Substitutions in a minibinder against a Tenacibaculum probable lipoprotein

The target is a probable lipoprotein from Tenacibaculum, or possibly one domain of it.

Target sequence: MKKILILFCSILLFASCSSNEELSSSSSDDLLTRHPWVNSNSEIVEITNHGNLSYNEAKTKIENRLKERDKLKTVLSFKRDGSGKILYPENNTLSDSKFGWLTVPPNKLRLIMSTSAQTLLFEYTVDNSRLSLIFDEEYQYNGILIKYIIKWNFNKQ

Starting binder sequence: SIEADVARIILRELRAGNDPAAREFIEAHKGNPGFRRKLEELTRIISTSDPAERRRLIDEVERALQ

Backbone model:
């Protein structure tokens, strides 16, 4: 009996390995789609190029830019069918955007925009209450190219 | 690859029956020559009305992406 059960479970595990991963209650797709996500804050992970600016000058410019973006209270909504929306409920001058999404193992999230050829790739973490997206940005200040890595944080809505 | 990720996103929309969204994504990426064959296959799925044949085509493209 146990030998037959072990073999049967082994066969099911091979056939079900990808579906067990898909059926996990803590899967990232399940967490992403559970509720909308509202931007809470942003963090500088690293400033990778600040040209002729001092580090502190570059940091200040980036922080000011992030504070302005965080004021938008951007909302991300993910649907199980692979669609999603970017919403700006506190800013009447910005239109909603639609995207398609795919989690890419082990820790990447791909987004594609519906109205352009734009694609985005994030490193991400998600749990029941928090979502973080990590990505590179560039910002041109007075002809100086500043490059940095940002952690964009969201709370469940 | 980026092209495979894009194709997988579009296939997910097609599997869910969300053809308007899939067509928007195809249109947005049609200018990429490296993706042209995959976009043609995805467009063919949209044009397929028989549900069984449509499901077979989706499965075929998905397997080709692995």
């Amino acid at each position: 009996m146990k030998k037959i059960l072990i073999l049967f479970c082994s066969i099911l595990l091979f056939a079900s390995c990808s579906s067990n991963e898909e059926l996990s209650s803590s899967s990232s797709d399940d967490l992403l789609t559970r509720h909308p996500w509202v931007n809470s804050n942003s963090e500088i992970v690293e400033i990778t190029n600040h040209g002729n600016l001092s580090y502190n000058e570059a940091k200040t410019k980036i922080e000011n830019r992030l504070k302005e973006r965080d004021k938008l209270k951007t909302v991300l909504s993910f649907k199980r069918d692979g669609s999603g929306k970017i919403l700006y409920p506190e800013n009447n001058t910005l239109s909603d955007s639609k995207f398609g999404w795919l989690t890419v193992p082990p820790n990447k999230l791909r987004l594609i925009m519906s109205t352009s050829a734009q694609t985005l790739l994030f490193e991400y973490t998600v749990d029941n209450s928090r979502l973080s997206l990590i990505f590179d940005e560039e910002y041109q200040y007075n002809g100086i190219l500043i490059k940095y890595i940002i952690k964009w944080n969201f709370n469940k809505q | 690859s980026i092209e495979a990720d894009v194709a997988r996103i579009i296939l997910r929309e097609l599997r869910a029956g969300n053809d308007p969204a899939a067509r928007e994504f195809i249109e947005a990426h049609k200018g990429n020559p490296g993706f042209r064959r995959k976009l043609e296959e995805l467009t063919r799925i949209i044009s397929t009305s028989d549900p069984a044949e449509r499901r077979r085509l989706i499965d075929e493209v998905e397997r080709a992406l692995q």

All structures and outcomes described here are computed predictions, not measurements.

The first design is F25->L/A28->G, both in the binder's second helix. In the starting binder, F25 lies against target residues F99, G100, I112, M113 and S114, and A28 touches the target's S116. The predicted effect on affinity is strongly detrimental. No reliable bound structure emerges, so there are no new contacts to read. Both side chains shrink, and glycine tends to loosen a helix, but either change could be responsible. The starting binder remains the incumbent, the best design so far, on which each new one is built.

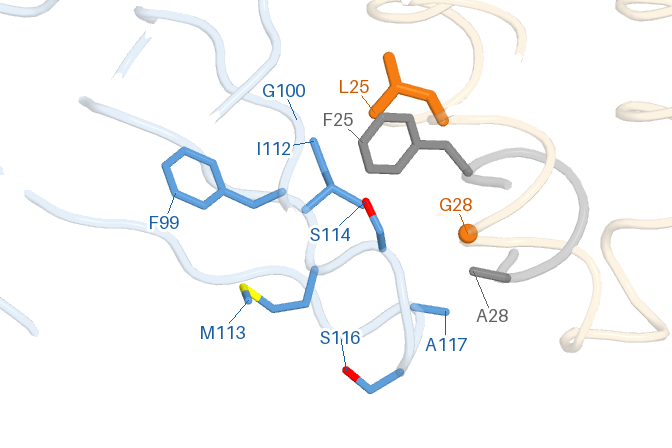
F25->L/A28->G near target residues F99, G100 and I112 to S114, with old side chains in gray, new ones in orange and the target's residues in blue. Throughout, dashed lines are the polar contacts of just the one model drawn; only those that persist from model to model count as bonds in the text.

The next design is I2->V/F25->L. I2, at the start of the first helix, touches the target's T119, while F25 covers the patch just described. If tested, this design is expected to come out ahead of the incumbent. V2 keeps T119, and L25 retains only S114 as a steady partner. Elsewhere, binder N18 gains a hydrogen bond to target D81, and binder E13 no longer holds its negative charge close to that aspartate, though it loses a hydrogen bond to target S83. Relief of repulsion may explain the gain, but neither substitution can be credited alone. Both are carried forward. Since leucine is tolerated here, the earlier loss probably involved G28.

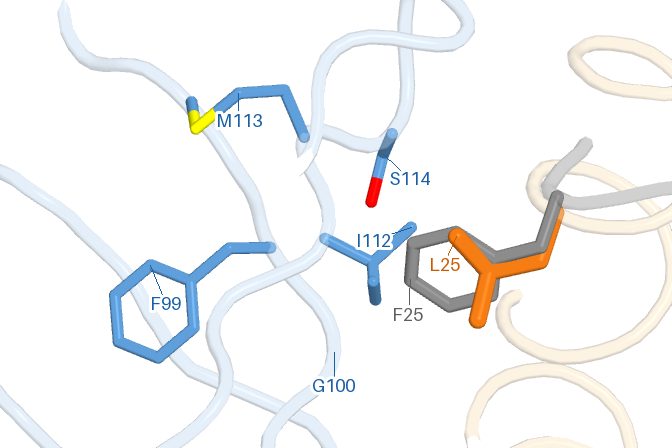
F25->L beside target residues F99, G100, I112, M113 and S114.

E13->R/R55->L changes the first and fourth helices. E13 touches the target's G82 and makes a backbone-to-backbone hydrogen bond with its D81, whereas R55 has no lasting contact with the target. The modelled interface is much worse than the incumbent's, and the binder finds no dependable placement. A positive charge near D81 looks attractive, but arginine may be too bulky here, or the distant substitution may disturb the binder's fold.

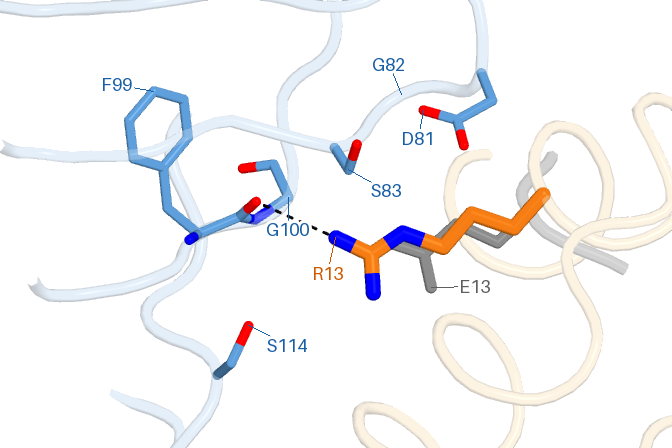
E13->R near target residues D81, G82 and S83.

In R8->F/A28->V, the first-helix arginine being replaced rests on target L102, and the second-helix alanine on target S116. Swapped into the incumbent, the pair is predicted to impair binding severely. The complex is too uncertain to interpret. Valine branches close to the backbone and suits a helix less well than alanine, which could matter as much as exchanging a flexible, charged side chain for a rigid ring.

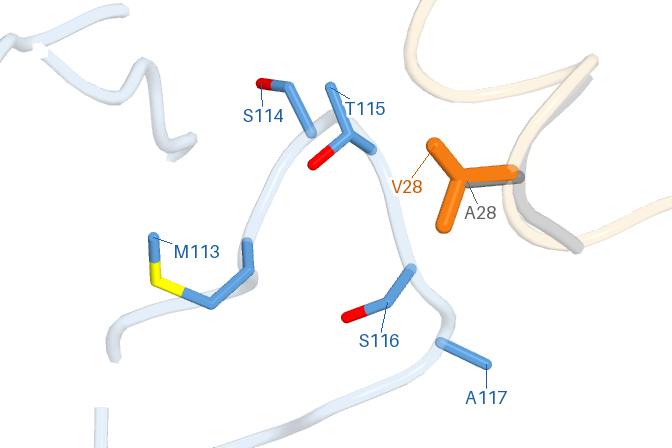
A28->V, overlaid on the incumbent's pose, near target residues S114 to A117.

R8->Q/R12->Y replaces two arginines in the first helix. R8 touches only target L102. R12 forms a salt bridge with target D29, lies against D81, G82 and W101, and hydrogen bonds to the backbone of W101. This variant is predicted to be a far weaker binder than the incumbent. It has no convincing bound arrangement. Tyrosine cannot supply the charge that pairs with D29, a plausible cause, although Q8 may contribute.

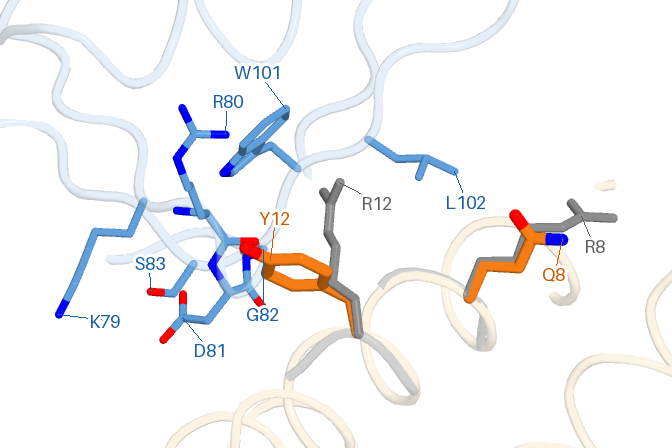
R8->Q/R12->Y, overlaid on the incumbent's pose, near target residues D81, G82, W101 and L102.

E13->D shortens by one carbon the side chain that touches target G82, at the position whose backbone bonds to target D81. In the prediction, it appears to impair binding greatly. The binder's position becomes uncertain. Aspartate is a poorer helix former than glutamate and holds its charge nearer the backbone, perhaps uncomfortably close to the target's D81.

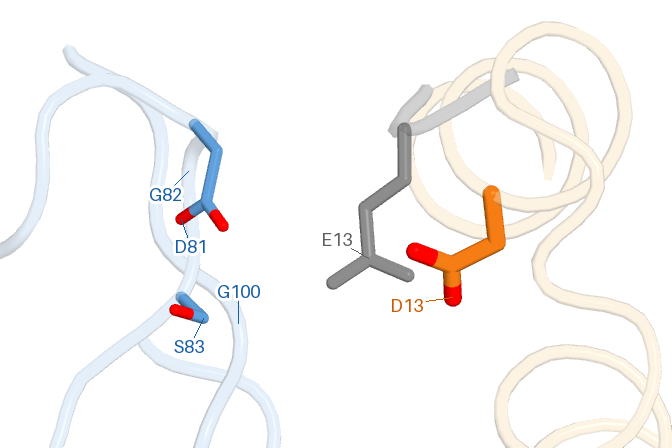
E13->D beside target residues D81, G82, S83 and G100.

V2->L returns to the start of the first helix, where valine touches only target T119. The predicted effect on affinity is strongly beneficial. L2 keeps T119 and also reaches the target's R110. The second helix adjusts too: binder L25 picks up target G100, binder A28 moves from target S116 to S114, and binder H29 gains a hydrogen bond to the backbone of target M113. Leucine's longer reach and comfort in a helix probably seat the whole binder better. This design becomes the incumbent.

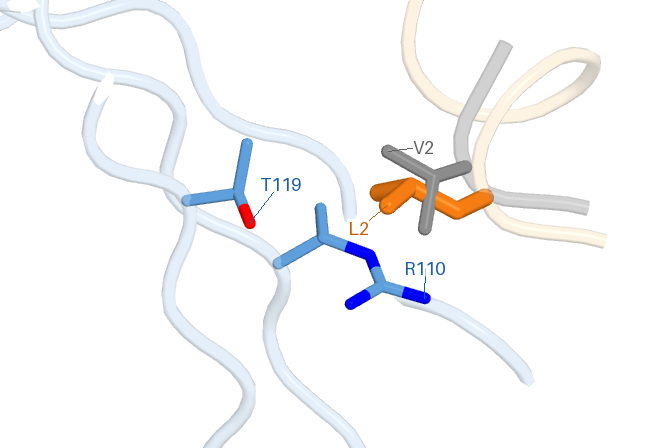
V2->L with target residues R110 and T119.

D5->N alters a first-helix residue that touches target L102 and forms a salt bridge with target R110. If tested, it is expected to fall far behind the incumbent. No trustworthy complex is obtained. Asparagine is almost the same size as aspartate but is neutral, so this single substitution suggests that the charge facing R110 matters.

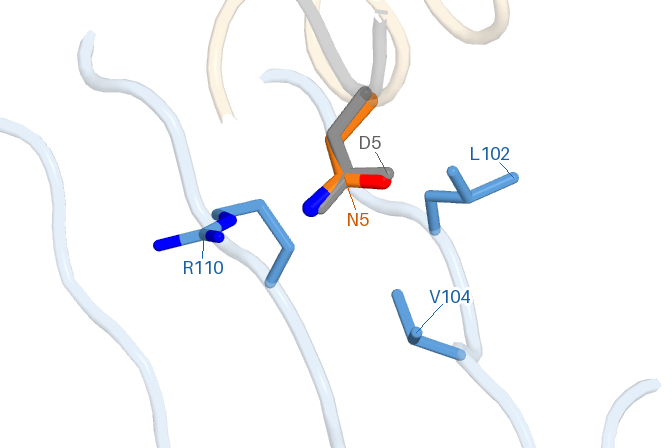
D5->N, overlaid on the incumbent's pose, near target residues L102, V104 and R110.

R12->Y/E24->R changes a charged residue in each contacting helix. R12 pairs with target D29 and bonds to the target's W101 backbone, while E24 pairs with target K98. The computed interface is far poorer than the incumbent's, with no settled binding position. The design gives up the charge partners of both D29 and K98 and may add repulsion at the lysine, so the cost cannot be divided between them.

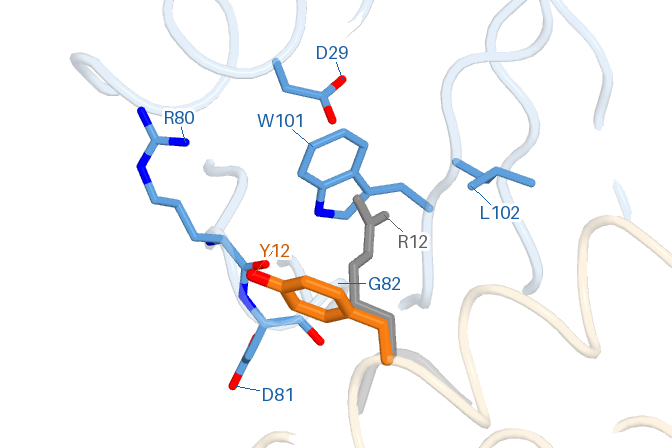
R12->Y, overlaid on the incumbent's pose, near target residues D29, D81, G82 and W101.

Next comes R12->V/H29->D. R12 spans the target's D29, D81, G82 and W101. H29, in the second helix, touches target A117 and hydrogen bonds to the backbone of target M113. Introduced into the incumbent, these substitutions are predicted to weaken binding sharply. The model cannot place the binder with confidence. Valine lacks arginine's reach and charge, and aspartate is unlikely to reproduce the histidine's interactions, so both ends of the interface may suffer.

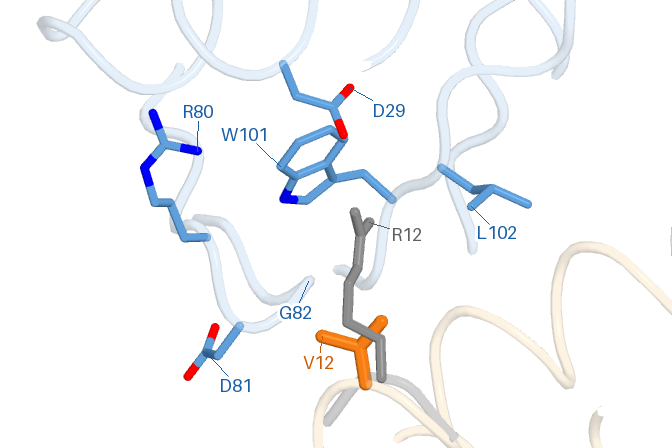
R12->V, overlaid on the incumbent's pose, near target residues D29, D81 and W101.

H29->Q/F35->R replaces the same histidine, with its contacts to target M113 and A117, and a third-helix phenylalanine that makes no consistent target contact. The variant is modelled as a much weaker binder than the incumbent. Its bound structure is unresolved. Glutamine can form hydrogen bonds but lacks the flat ring, and arginine at 35 might disrupt the binder's own packing. Either would be a reasonable explanation.

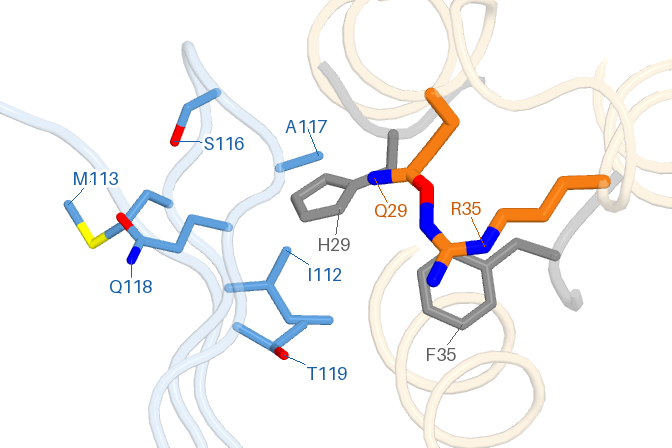
H29->Q/F35->R with target residues I112, M113 and S116 to T119.

E24->Y/H29->A lies wholly within the second helix, where E24 forms the salt bridge with target K98 and H29 bonds to the target's M113 backbone. In the model, it appears to damage binding badly. No credible docking remains. Neither new side chain can make its predecessor's interaction, which may leave this helix poorly anchored.

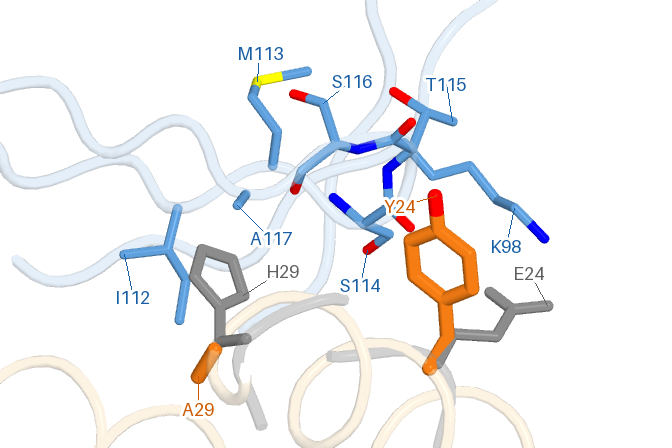
E24->Y/H29->A, overlaid on the incumbent's pose, near target residues K98, M113 and A117.

I9->V removes one carbon from a residue in the middle of the first helix that lies against target G100, W101, L102 and I112. The expected effect on affinity is severely detrimental. The prediction no longer defines a bound position. Isoleucine probably fills this largely nonpolar spot closely, so even a conservative trim could leave a gap at the center of the interface.

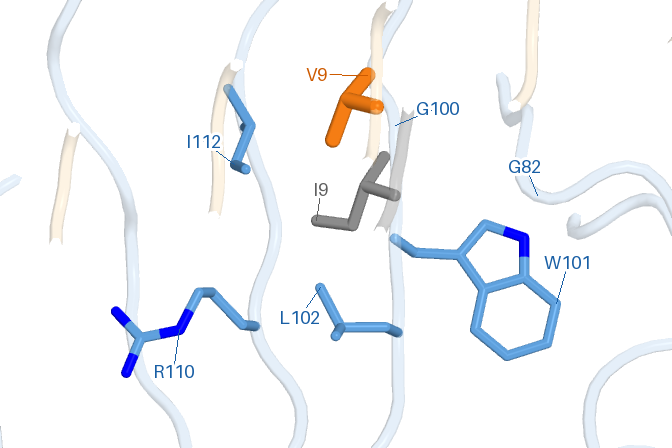
I9->V among target residues G100, W101, L102 and I112.

L25->W/H29->Y puts larger aromatic side chains on the second helix. L25 currently touches target G100, I112 and S114, and H29 meets target M113 and A117. If tested, the design is predicted to trail the incumbent by a wide margin. The complex is again uncertain. Two bigger rings on neighboring turns may crowd the surface, although the starting binder did accommodate phenylalanine at 25.

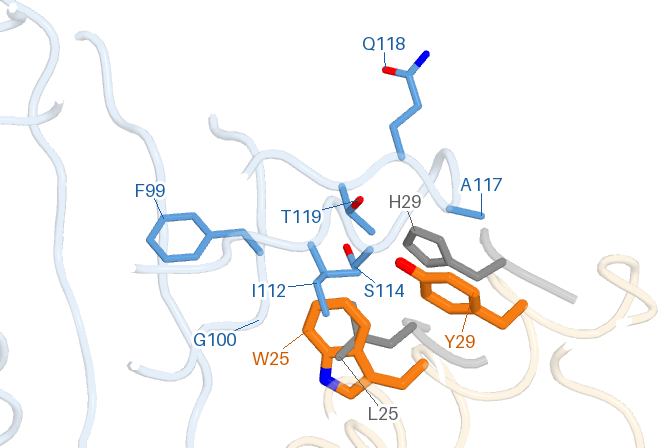
L25->W/H29->Y near target residues G100, I112, S114 and A117.

E13->M/S49->T combines a first-helix substitution with one in a binder loop. E13 touches target G82 and shares a backbone hydrogen bond with target D81, while S49 has no regular target contact. The modelled interface is better than the incumbent's. M13 keeps the backbone bond and lies against both G82 and S83 of the target. Binder H29 gains target I112, and binder L25 loses target G100. A flexible, neutral side chain plausibly suits a spot next to an aspartate. T49 still makes no steady contact, so methionine is the likelier contributor, though it is not tested alone. Both substitutions enter the incumbent.

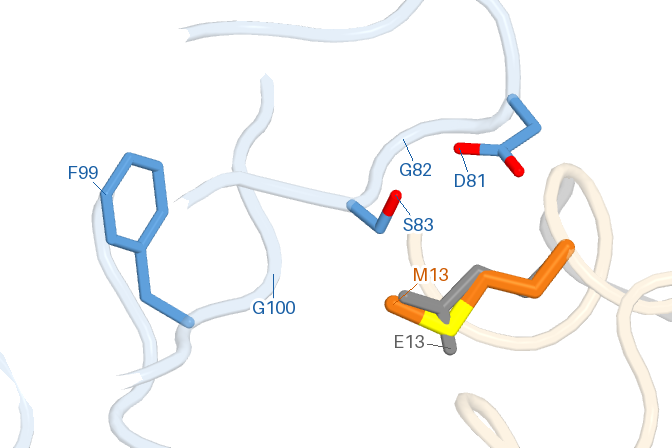
E13->M beside target residues D81, G82 and S83.

M13->F exchanges that methionine, resting on target G82 and S83, for an aromatic ring. Swapped into the incumbent, it is predicted to impair binding greatly. F13 touches more of the target, covering D81, G82, S83 and G100, and binder R12 gains a hydrogen bond to the target's R80 backbone. However, the backbone bond at position 13 disappears, binder A28 loses target S114, and binder H29 loses both target I112 and its bond to M113. The rigid ring may lever the second helix away, so extra contact at one position need not improve the whole interface.

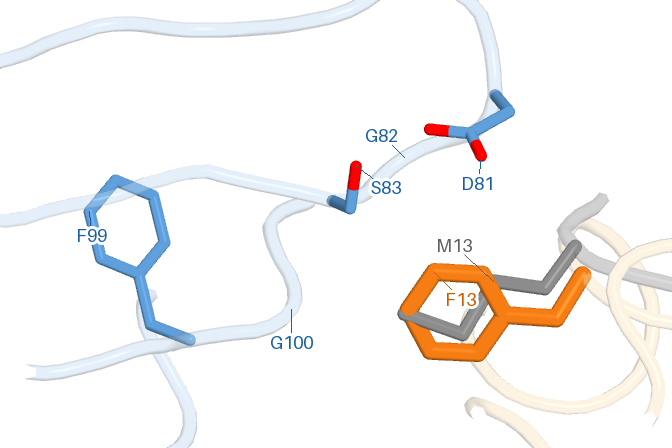
M13->F near target residues D81, G82, S83 and G100.

L2->W/R12->W places two tryptophans in the first helix. L2 touches target R110 and T119, and R12 holds the salt bridge to target D29 and the bond to the target's W101 backbone. This variant is predicted to be a weaker binder than the incumbent. W2 keeps only T119. W12 spreads over target R80, D81, G82, W101 and L102 and bonds to the R80 backbone, but both of arginine's polar links are gone. So are the hydrogen bonds from binder M13 to target D81 and from binder H29 to target M113. Broad packing may partly compensate for the lost charge, since this design keeps a defined pose where the tyrosine and valine designs do not.

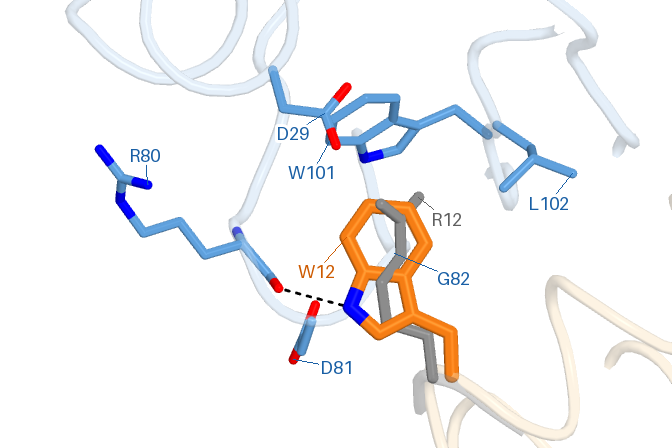
R12->W with target residues D29, R80, D81, G82, W101 and L102.

R8->F/R12->P replaces the arginine on target L102 and the arginine that links target D29 and W101. The pair appears, by prediction, to reduce binding drastically. No reliable complex results. Proline removes the salt bridge and probably distorts the first helix, which makes it hard to learn anything about F8.

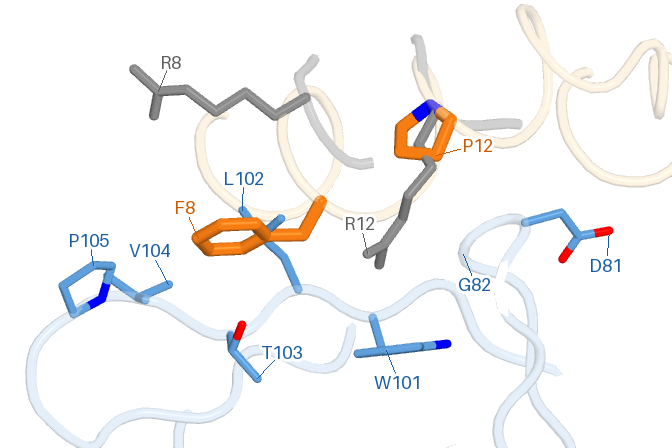
R8->F/R12->P, overlaid on the incumbent's pose, near target residues D81, G82, W101 and L102.

E24->D/L25->I makes two conservative substitutions in the second helix. E24 pairs with target K98, and L25 touches target I112 and S114. No appreciable effect on affinity is expected. D24 loses the salt bridge and only grazes target S114, while I25 keeps S114 but loses I112. The contacts do not explain why these losses cost so little, but the result suggests that the link to K98 is dispensable. The incumbent stays.

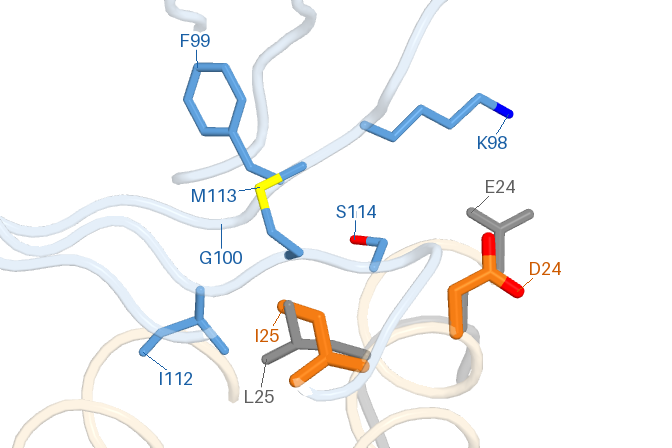
E24->D/L25->I near target residues K98, I112 and S114.

The best design overall is therefore the incumbent established by E13->M/S49->T. It differs from the start by I2->L/E13->M/F25->L/S49->T, has a confidently modelled interface, and is predicted to bind far better than the starting binder.

Final binder sequence: SLEADVARIILRMLRAGNDPAARELIEAHKGNPGFRRKLEELTRIISTTDPAERRRLIDEVERALQ

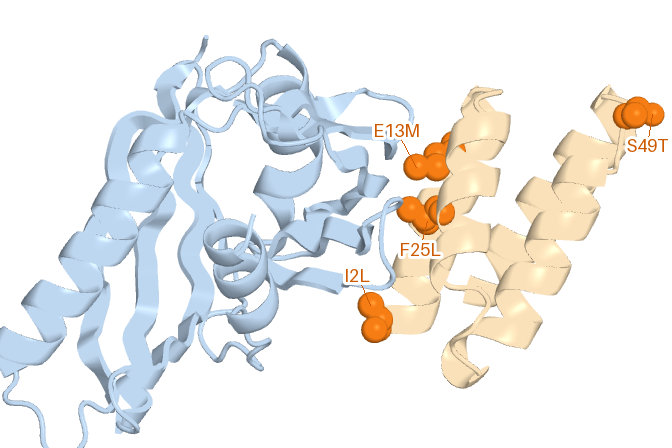
The final complex, with the target in pale blue, the binder in pale orange and the side chains that differ from the start as orange spheres.

Against this target, the predictions favor a first helix that combines close nonpolar packing with well-placed charges. Leucine at binder position 2 reaches target R110 and T119, and isoleucine at 9 fits against target G100 to L102 and I112. Aspartate at 5 answers target R110, and arginine at 12 answers target D29 while bonding to the W101 backbone. At 13, a flexible, neutral methionine is favored beside target D81 to S83, with binder N18 adding a hydrogen bond to D81.

On the second helix, the predictions favor a medium-sized nonpolar residue at 25 and alanine at 28, both near target S114, and histidine at 29 for the target's M113 backbone. The evidence here, as for binder R8 and R12, is less direct because these positions only change in pairs. The salt bridge from binder E24 to target K98 seems optional. The clearest things to avoid are neutralizing D5, shortening I9, and putting aspartate or phenylalanine at 13. Paired substitutions also argue against giving up R12 or H29 and against adding large rings simply to cover more surface.